The target is a rhodanese from Flavobacteriaceae, a member of a protein family known for sulfur transfer. The site considered here spans part of its N-terminal segment, a helix, and neighboring strands and loops, where charged and hydrophobic side chains lie close together.

Target sequence: MIKFLKSLFGINSNTNNNIKVLDVQTFKKAVTNKKVQLIDVRTANEYNAGCIKKAKNIDVFSGKFTSEVNKLDKEKPVYVYCRSGGRSKRATKKIVDLGFKEIYDLKGGILNYN

The binder is a nanobody that starts as: EVQLVESGGGLVQPGGSLTLSCAASGSDFDLYHMAWYRQAPGKKRELVAGITFDGRTYYMDSVKGRFTISRDNAKNSVYLQMNSLRAEDTAVYYCAARSITSTTISEDSFYWGQGTLVTVSS

This is the structural model for those sequences.
């Protein structure tokens, strides 16, 4: 039995390979009208003012970030964005440390999304 | 979502070469991880080579240096160049695909082709 390509072709390879930064067009194709784990790591105020459809808000600087991310399925891809890419870069490193296998970050954040 | 059709299998002598092709239909091929699996009679299906949506590659140990996987997103195709073929490479070869948008990474979420037979015999 072959687990998914030994964890995505990676065969327990370097965890830094679990994160890929996607351009806006690829990110849109991946999350629009798709049932994916999509996380907005901005503040609640930013999220309430406008977000990507169906995103869940989990503020990267919240004391609850780790516990909220741990509720997600680590065996599924996760898509992450912030305003301009800085916070999501920090968030994706934390998400890798929690054991997630496939992590996608939006290049340039939501500012580039529309 | 995607349908996969393999081609290029056939009879070849040991030491010979073949190129397998897998044509994908459907949208968003550029979001798919692609792989070649093979299954010899009486054996479990095994991963031979893989290529991620962004071009990273993997090979099983026994084919490293002999096989090369590649993709052409403009043609919605993935290829397996097989060189220095050996009798133990005889198998049905399957193209497999998983979208980066899949709800699971298990093989249950893969799309599979029907397979193409490769026979390596003198």
């Amino acid at each position: 039995m072959i687990k998914f390509l030994k964890s995505l072709f990676g065969i327990n390879s370097n965890t830094n390979n679990n994160i890929k930064v996607l351009d806006v067009q690829t990110f849109k194709k991946a999350v629009t009208n798709k049932k994916v784990q999509l996380i907005d790591v901005r503040t609640a105020n930013e999220y309430n003012a406008g977000c990507i459809k169906k995103a869940k808000n989990i503020d990267v600087f919240s004391g609850k970030f780790t516990s909220e991310v741990n509720k997600l399925d680590k065996e599924k891809p996760v898509y992450v964005y912030c305003r301009s890419g800085g916070r999501s870069k920090r968030a994706t490193k934390k998400i890798v440390d929690l054991g997630f296998k496939e992590i996608y970050d939006l290049k340039g954040g939501i500012l580039n999304y529309n | 979502e995607v349908q996969l059709v393999e081609s290029g299998g056939g009879l070849v002598q040991p030491g010979g070469s073949l190129t397998l092709s897998c044509a994908a239909s459907g949208s968003d091929f550029d979001l798919y991880h692609m792989a070649w699996y093979r299954q010899a009679p009486g054996k479990k299906r095994e991963l031979v080579a893989g290529i991620t949506f962004d071009g990273r590659t993997y090979y099983m140990d026994s084919v490293k240096g002999r096989f090369t996987i590649s993709r052409d997103n403009a043609k919605n195709s993935v290829y397996l160049q097989m060189n220095s073929l050996r009798a133990e490479d005889t198998a049905v070869y399957y193209c497999a695909a998983r979208s980066i948008t899949s709800t699971t990474i298990s093989e249950d979420s893969f799309y599979w082709g029907q397979g193409t037979l490769v026979t390596v015999s003198s």

Nothing here comes from an experiment: the structures and the changes in binding are all a model's predictions. Residues are numbered sequentially along each chain, not by an antibody scheme. Every replacement is in the binder, whose recognition loops are CDR1, CDR2 and CDR3. Each mutant is built from the running best and compared with it.

What does Tyr58→Lys/Ser102→Ala do to the starting design? Tyr58 in CDR2 rests against target Phe9, while Ser102 in CDR3 grazes target Pro77.

Result: Predicted binding is stronger, and this mutant becomes the running best. Lys58 only brushes target Ser7 and Ile11, and Ala102 stays near Pro77. Elsewhere, binder Ile105 gains contact with target Lys101 and binder Thr103 leaves target Lys35. CDR3 may settle better, but neither replacement can be credited alone.

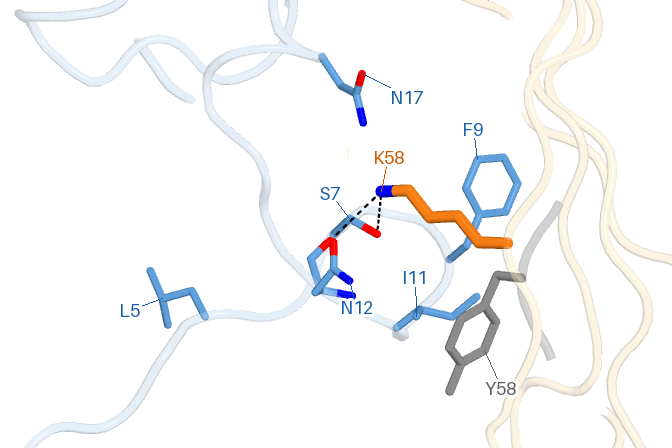
Tyr58→Lys near target Ser7, Phe9 and Ile11, with the old side chain gray, the new one orange and target residues blue. The close-ups each come from a single predicted structure, whose polar contacts are dashed; the text counts only contacts that most of the models share.

In CDR2, Asp54 forms a salt bridge with target Lys20. In CDR3, Ile105 lies against target Glu75, Pro77 and Lys101, with a backbone hydrogen bond to Glu75. How does Asp54→Ser/Ile105→Phe fare?

Result: Predicted binding is far weaker, and the mutant cannot be placed reliably on the target. Serine lacks the charge for the salt bridge, and phenylalanine may fit poorly in isoleucine's space.

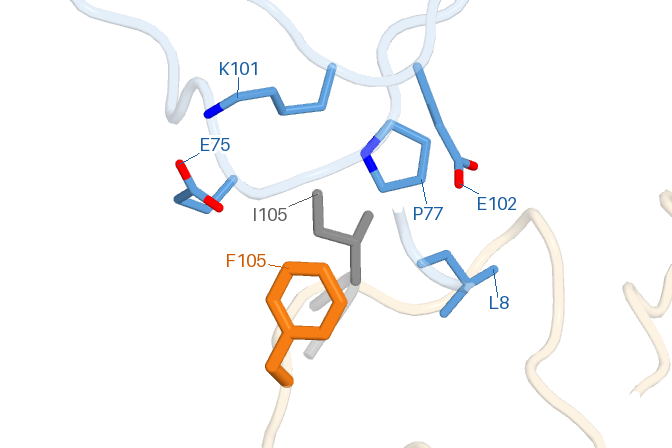
Ile105→Phe laid onto the earlier design's pose, near target Glu75, Pro77 and Lys101.

What follows from Asp30→Lys/Leu31→Ala/Ile51→Asp? In CDR1, Asp30 pairs with the charge of target Lys29 and Leu31 leans on the same lysine. Ile51 in CDR2 has no lasting target contact.

Result: The model predicts much weaker binding and finds no dependable arrangement. Likely costs are repulsion from Lys29, lost packing, and a new charge at position 51 that could disturb the nanobody's fold.

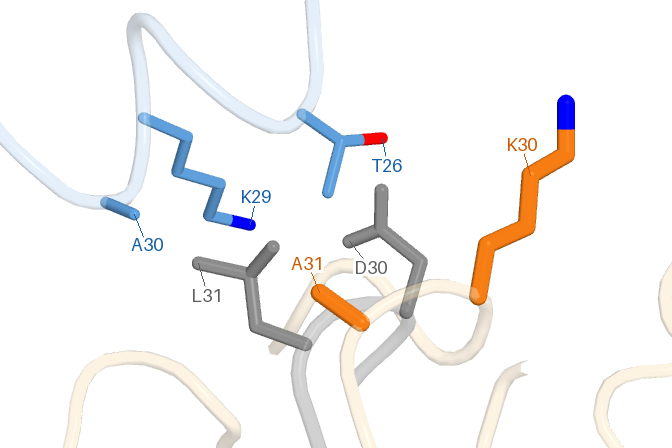
Leu31→Ala and Asp30→Lys beside target Thr26, Lys29 and Ala30.

Ile100 in CDR3 sits against target Tyr104 and hydrogen-bonds through its backbone to target Tyr79. Tyr59 in CDR2 makes no consistent contact. What is the effect of Tyr59→Ile/Ile100→Leu?

Result: Predicted binding is far weaker. Leu100 keeps the same partners and Ile59 gains none, so the contacts do not explain the loss.

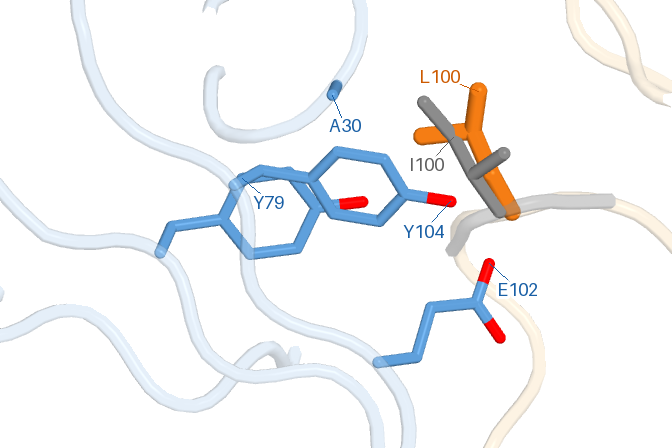
Ile100→Leu among target Ala30, Tyr79 and Tyr104.

What happens with Asp54→Ser/Lys58→Met? Asp54 is the partner of target Lys20, and Lys58 skims target Ser7 and Ile11.

Result: Binding is predicted to be much weaker, with the complex left uncertain. Both mutants carrying Ser54 fall sharply, which suggests that the Lys20 salt bridge matters, though neither tests it alone.

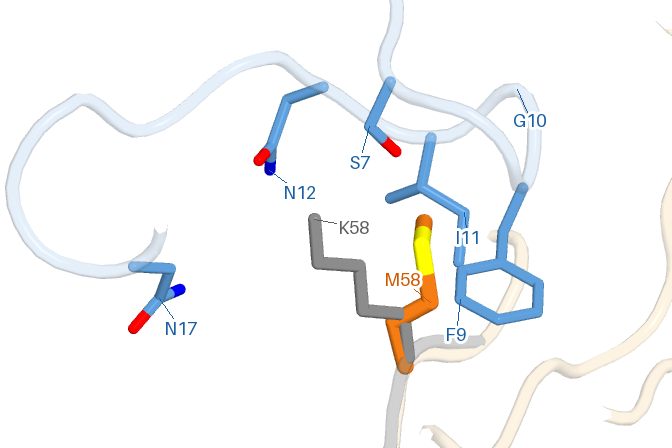
Lys58→Met laid onto the earlier design's pose, near target Ser7, Phe9 and Ile11.

Thr103 lightly touches target Lys76, while Ile105 nestles among target Glu75, Pro77 and Lys101. How does the CDR3 mutant Thr103→Ile/Ile105→Arg compare?

Result: Predicted binding is weaker. Arg105 forms salt bridges with target Glu75 and Glu102 but gives up the packing against Pro77, and Ile103 makes only glancing contacts. Binder Asp28 also loses a salt bridge to target Lys34. The new charge pairs may not repay the loss of a snug hydrophobic fit.

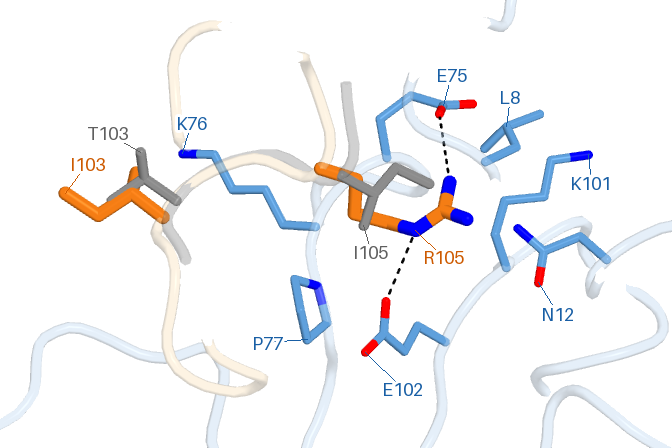
Ile105→Arg and Thr103→Ile near target Glu75, Lys76, Pro77 and Glu102.

What does Asp28→Ala/Leu31→Asn do in CDR1? Asp28 forms salt bridges with target Lys29 and Lys34, and Leu31 lies along Lys29.

Result: Much weaker binding is predicted, and no trustworthy placement emerges. Removing both an acid and a hydrophobic neighbor probably loosens the hold on Lys29.

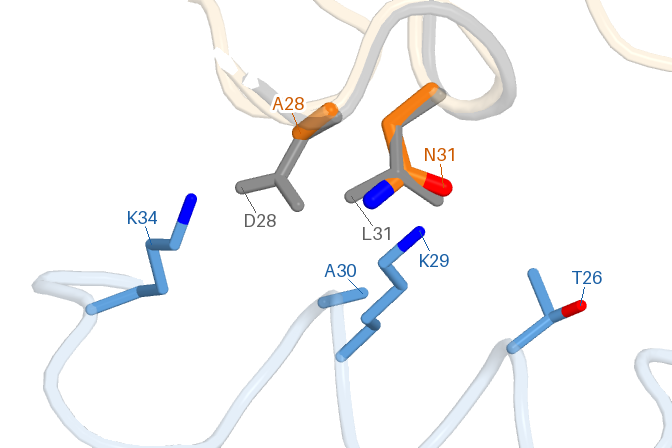
Leu31→Asn and Asp28→Ala laid onto the earlier design's pose, near target Lys29 and Lys34.

His33 in CDR1 hydrogen-bonds to target Tyr104, and the binder's own Thr104 grazes target Glu75. What comes of His33→Val/Thr104→His?

Result: Predicted binding is far weaker, and the mutant's position is unresolved. Valine cannot supply histidine's hydrogen bond, a plausible cause, although the larger His104 may contribute.

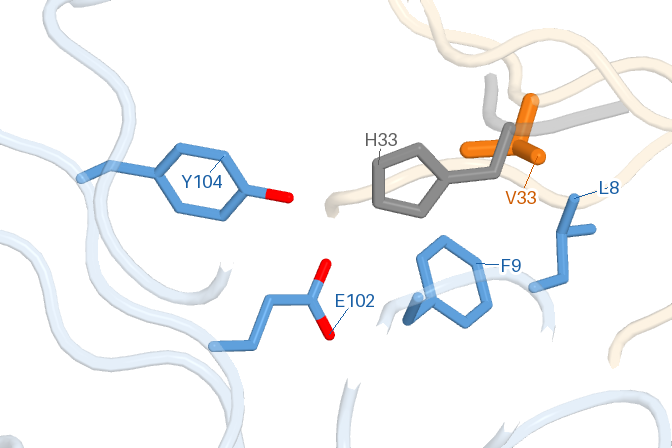
His33→Val among target Leu8, Phe9, Glu102 and Tyr104.

How does Thr52→Ser/Arg56→Asp/Thr104→Ser fare? In CDR2, Thr52 contacts target Phe9 and Arg56 hydrogen-bonds to the backbone of target Asn17. Thr104 just reaches target Glu75.

Result: Predicted binding is stronger, and all three replacements enter the running best. The binder shifts on the target, and Asp56 forms a salt bridge with target Lys20, while the serines keep their predecessors' contacts. Trading a positive charge for a negative one near that lysine is the likeliest reason, though it is not isolated.

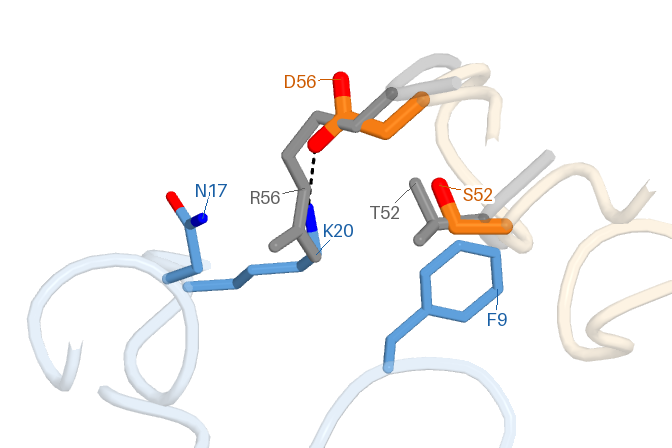
Arg56→Asp and Thr52→Ser with target Phe9, Asn17 and Lys20.

Asp30 pairs with target Lys29, and Phe53 in CDR2 covers target Lys20, Leu22 and Tyr104. What is the effect of Asp30→Gly/Phe53→His?

Result: The prediction is for much weaker binding, without a reliable structure of the complex. Glycine removes the charge, and the smaller, more polar histidine probably suits the patch around Leu22 less well.

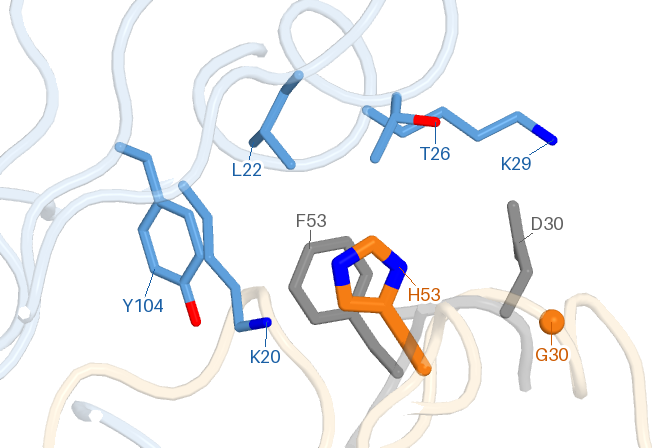
Phe53→His and Asp30→Gly near target Lys20, Leu22, Lys29 and Tyr104.

What happens with His33→Trp/Thr101→Ile? His33 now touches target Leu8 and Phe9 and hydrogen-bonds to target Glu102. Thr101 in CDR3 rests on target Ala30 and Val36.

Result: Predicted binding is far weaker. Trp33 loses Leu8 but reaches target Lys20 and adds a hydrogen bond to target Tyr104, while Ile101 adds target Lys34. These contacts offer no clear explanation, though the extra bulk may strain the fit.

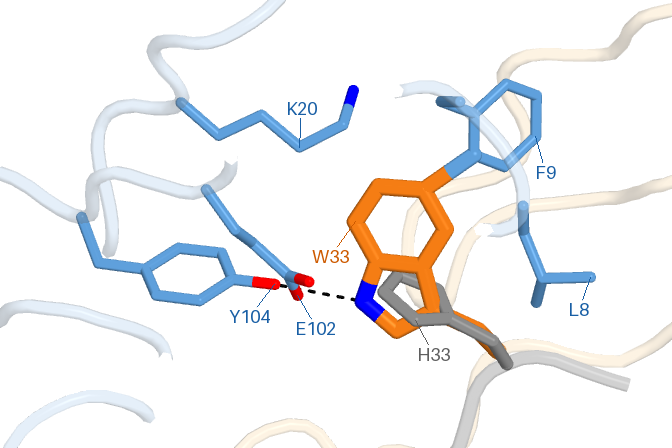
His33→Trp among target Leu8, Phe9, Lys20, Glu102 and Tyr104.

Gly50 in CDR2 is in marginal contact with target Phe9, and Ile100 meets target Tyr79 and Tyr104. Where does Gly50→Val/Ile100→Ala lead?

Result: It leads to weaker predicted binding. Val50 presses against Phe9, binder Phe110 moves from target Leu8 to Phe9, and CDR1 gains some packing. Ala100 keeps the backbone bond and the Tyr104 contact, but presumably buries less surface than isoleucine.

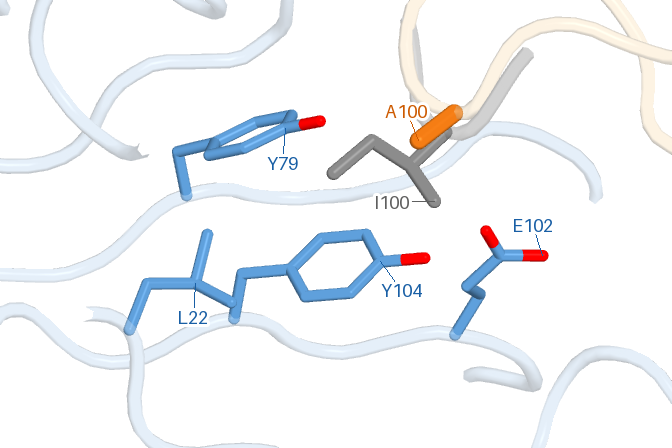
Ile100→Ala near target Leu22, Tyr79 and Tyr104.

What does Thr103→Pro/Asp108→Glu do in CDR3? Thr103 now skims target Glu75 and Lys76, and Asp108 has no regular partner on the target.

Result: Binding is predicted to be stronger, making this the running best. Pro103 only grazes Lys76 and Glu108 finds no partner. Binder Asp28 gains packing against target Lys29, while binder Phe110 loses target Leu8. The contacts explain little, but proline may stiffen the loop in a useful shape.

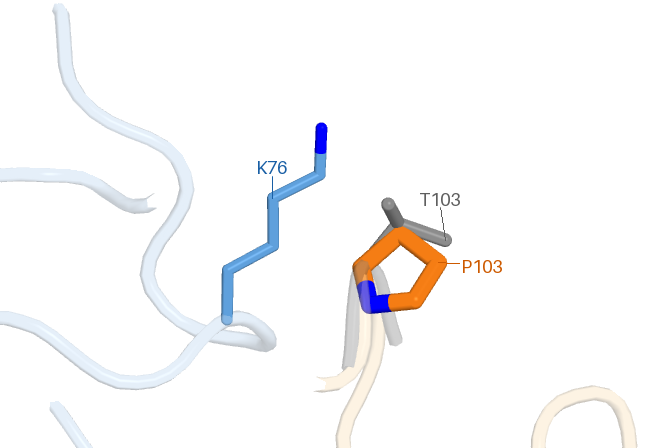
Thr103→Pro beside target Lys76.

Thr101 sits on target Ala30 and Val36, while Ser106, further along CDR3, brushes target Leu5 and Lys6. How does Thr101→Trp/Ser106→Trp compare?

Result: Predicted binding is weaker. Trp106 spreads over target Leu5, Lys6 and Ser7 and hydrogen-bonds to target Glu75, and Trp101 trades Val36 for target Lys34. However, target Lys29 loses its salt bridge with binder Asp30 and its packing with binder Asp28. The large rings may win their contacts at the expense of these CDR1 acids.

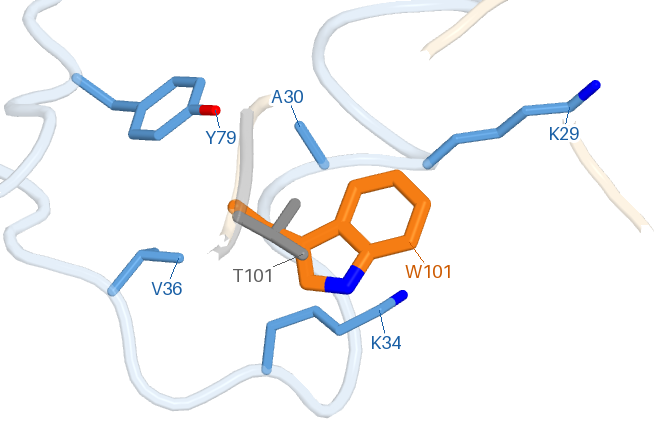
Thr101→Trp near target Lys29, Ala30, Lys34 and Val36.

What follows from Phe53→Leu/Ile100→Gln/Ser106→Lys? Phe53 and Ile100 both contact target Tyr104, with Phe53 also covering target Lys20 and Leu22. Ser106 lies at the edge of target Leu5 and Lys6.

Result: Predicted binding is much weaker, and the model settles on no convincing complex. The hydrophobic cover over Tyr104 probably suffers, and Lys106 may be repelled by target Lys6.

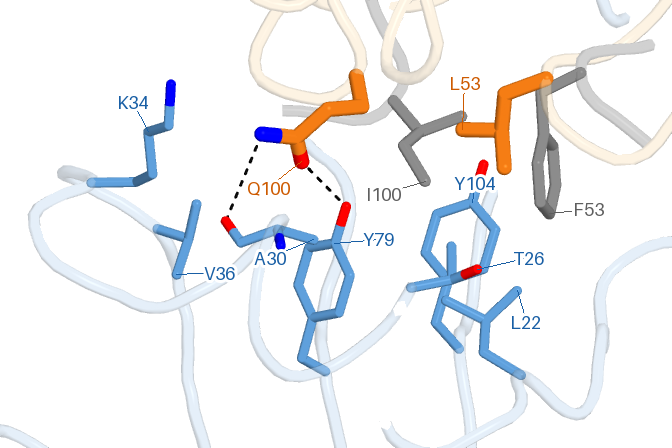
Ile100→Gln and Phe53→Leu near target Leu22, Tyr79 and Tyr104.

Binder Ser104 grazes target Glu75, and Ile105 now fits among target Ser7, Glu75, Pro77, Lys101 and Glu102. What is the effect of Ser104→Thr/Ile105→Leu?

Result: Far weaker binding is predicted. Leu105 keeps most partners but exchanges Ser7 for target Lys76, and binder Asp28 loses its packing with target Lys29. Thr104 still grazes Glu75. Since threonine served there in earlier running bests, isoleucine's branching at 105 may matter, but these small changes hardly account for so large a drop.

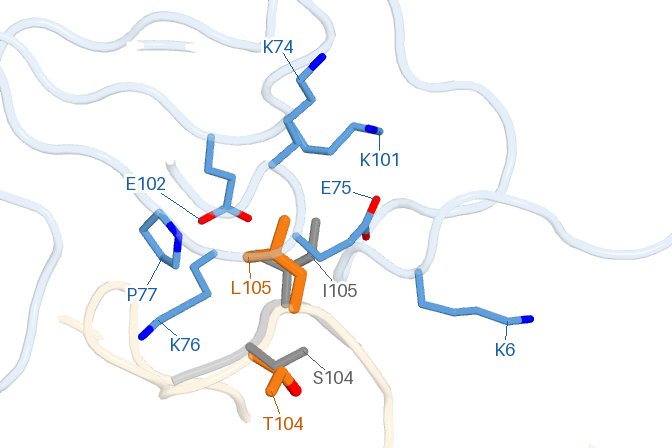
Ile105→Leu and Ser104→Thr near target Glu75, Lys76, Pro77 and Lys101.

How does Lys58→Tyr/Thr101→Pro/Ile105→Phe fare? Lys58 now lies against target Phe9, Thr101 against target Ala30 and Val36, and Ile105 in its niche beside target Pro77.

Result: Predicted binding is far weaker, with no reliable placement. Proline could distort CDR3, and Phe105 again accompanies a steep loss. The share due to restoring Tyr58 is unknown.

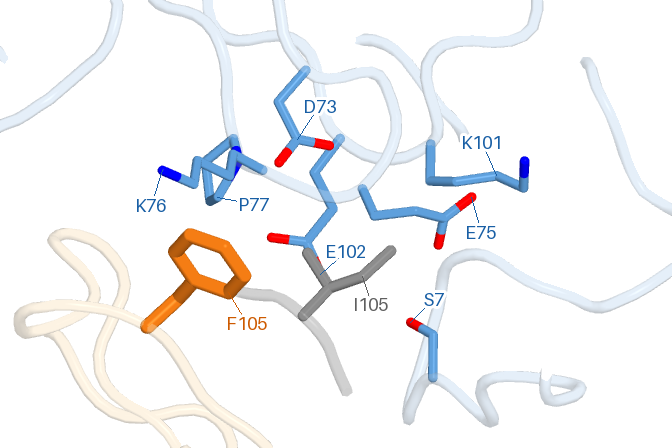
Ile105→Phe laid onto the earlier design's pose, near target Ser7, Glu75, Pro77 and Lys101.

Phe53 spans target Lys20, Leu22 and Tyr104, while Pro103 has slight contact with target Lys76. What comes of Phe53→Met/Pro103→Tyr?

Result: The model gives much weaker predicted binding. Met53 retains only Leu22, and Tyr103 lies against target Lys35 and Lys76. Binder His33 loses its hydrogen bond to target Glu102, and binder Thr101 loses target Val36. A flexible chain seems a poor substitute for the ring at 53, and removing the proline may add to the cost.

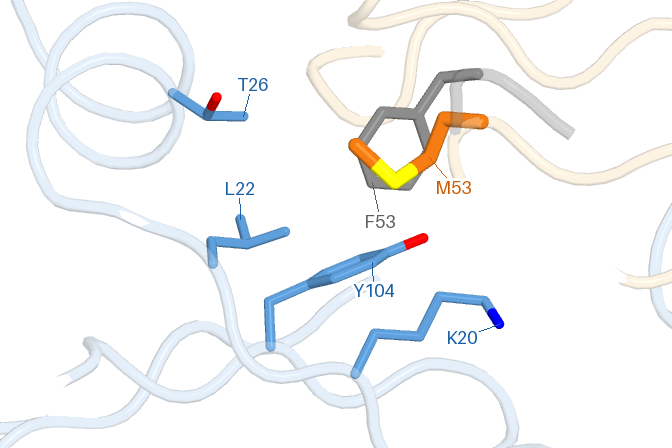
Phe53→Met near target Lys20, Leu22 and Tyr104.

What happens with Asp30→Glu/Ser52→Asn/Ile105→Thr? Asp30 pairs with target Lys29, Ser52 touches target Phe9, and Ile105 contacts target Ser7, Glu75, Pro77, Lys101 and Glu102.

Result: Predicted binding is far weaker. Glu30 and Asn52 preserve the old contacts. Thr105 keeps the backbone bond to Glu75 but loses packing with Ser7, Glu75 and Lys101, making this smaller, polar side chain the leading suspect.

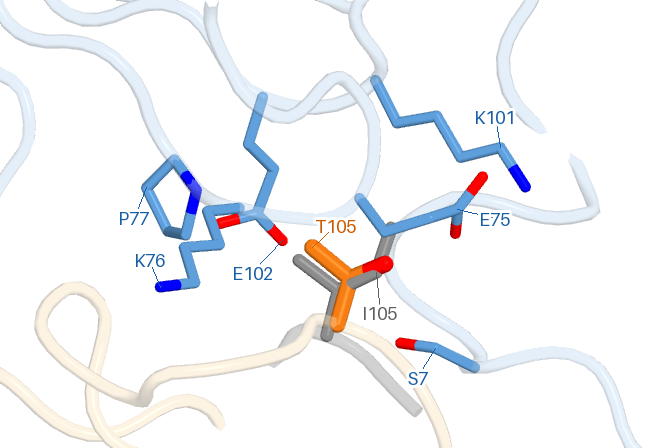
Ile105→Thr among target Ser7, Glu75, Pro77, Lys101 and Glu102.

The best design overall carries Thr52→Ser/Arg56→Asp/Tyr58→Lys/Ser102→Ala/Thr103→Pro/Thr104→Ser/Asp108→Glu. Its predicted binding is far stronger than that of the starting design, and its interface is modelled with confidence.

Its sequence is: EVQLVESGGGLVQPGGSLTLSCAASGSDFDLYHMAWYRQAPGKKRELVAGISFDGDTKYMDSVKGRFTISRDNAKNSVYLQMNSLRAEDTAVYYCAARSITAPSISEESFYWGQGTLVTVSS

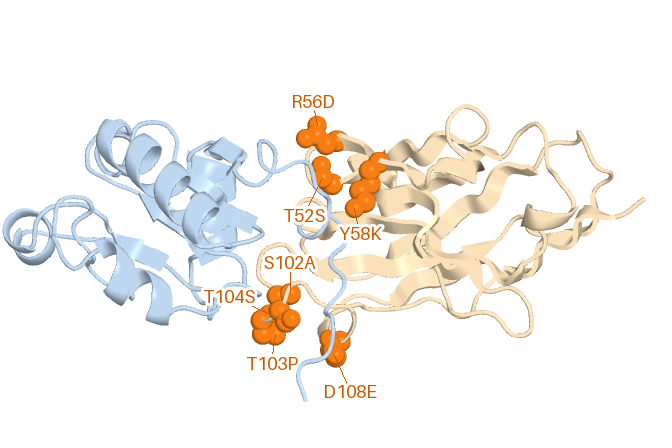
The whole final complex, with the target pale blue, the binder pale orange and side chains that differ from the start as orange spheres.

The predictions favor a binder that meets this target's lysines with acids: Asp28 and Asp30 for target Lys29, supported by Leu31, and Asp54 and Asp56 for target Lys20. Target Glu102 takes a salt bridge from binder Arg98 and a hydrogen bond from binder His33, whose compact ring also touches target Leu8 and Phe9.

They also favor hydrophobic side chains of particular shapes: aromatic Phe53 over target Leu22 and Tyr104, Ile100 against the same tyrosine, and Ile105 beside target Pro77 and Lys101. The backbones of these isoleucines tie CDR3 to target Tyr79 and Glu75. A modest threonine suits binder position 101, and the gains come with changes around these anchors, including serines at 52 and 104 and proline at 103.

Since every mutant combines replacements, preferences at single positions remain inferences. On that footing, the predictions argue against removing the lysine-facing acids, resizing His33, enlarging Thr101, or replacing Phe53, Ile100 or Ile105, even with similar residues or ones that add contacts.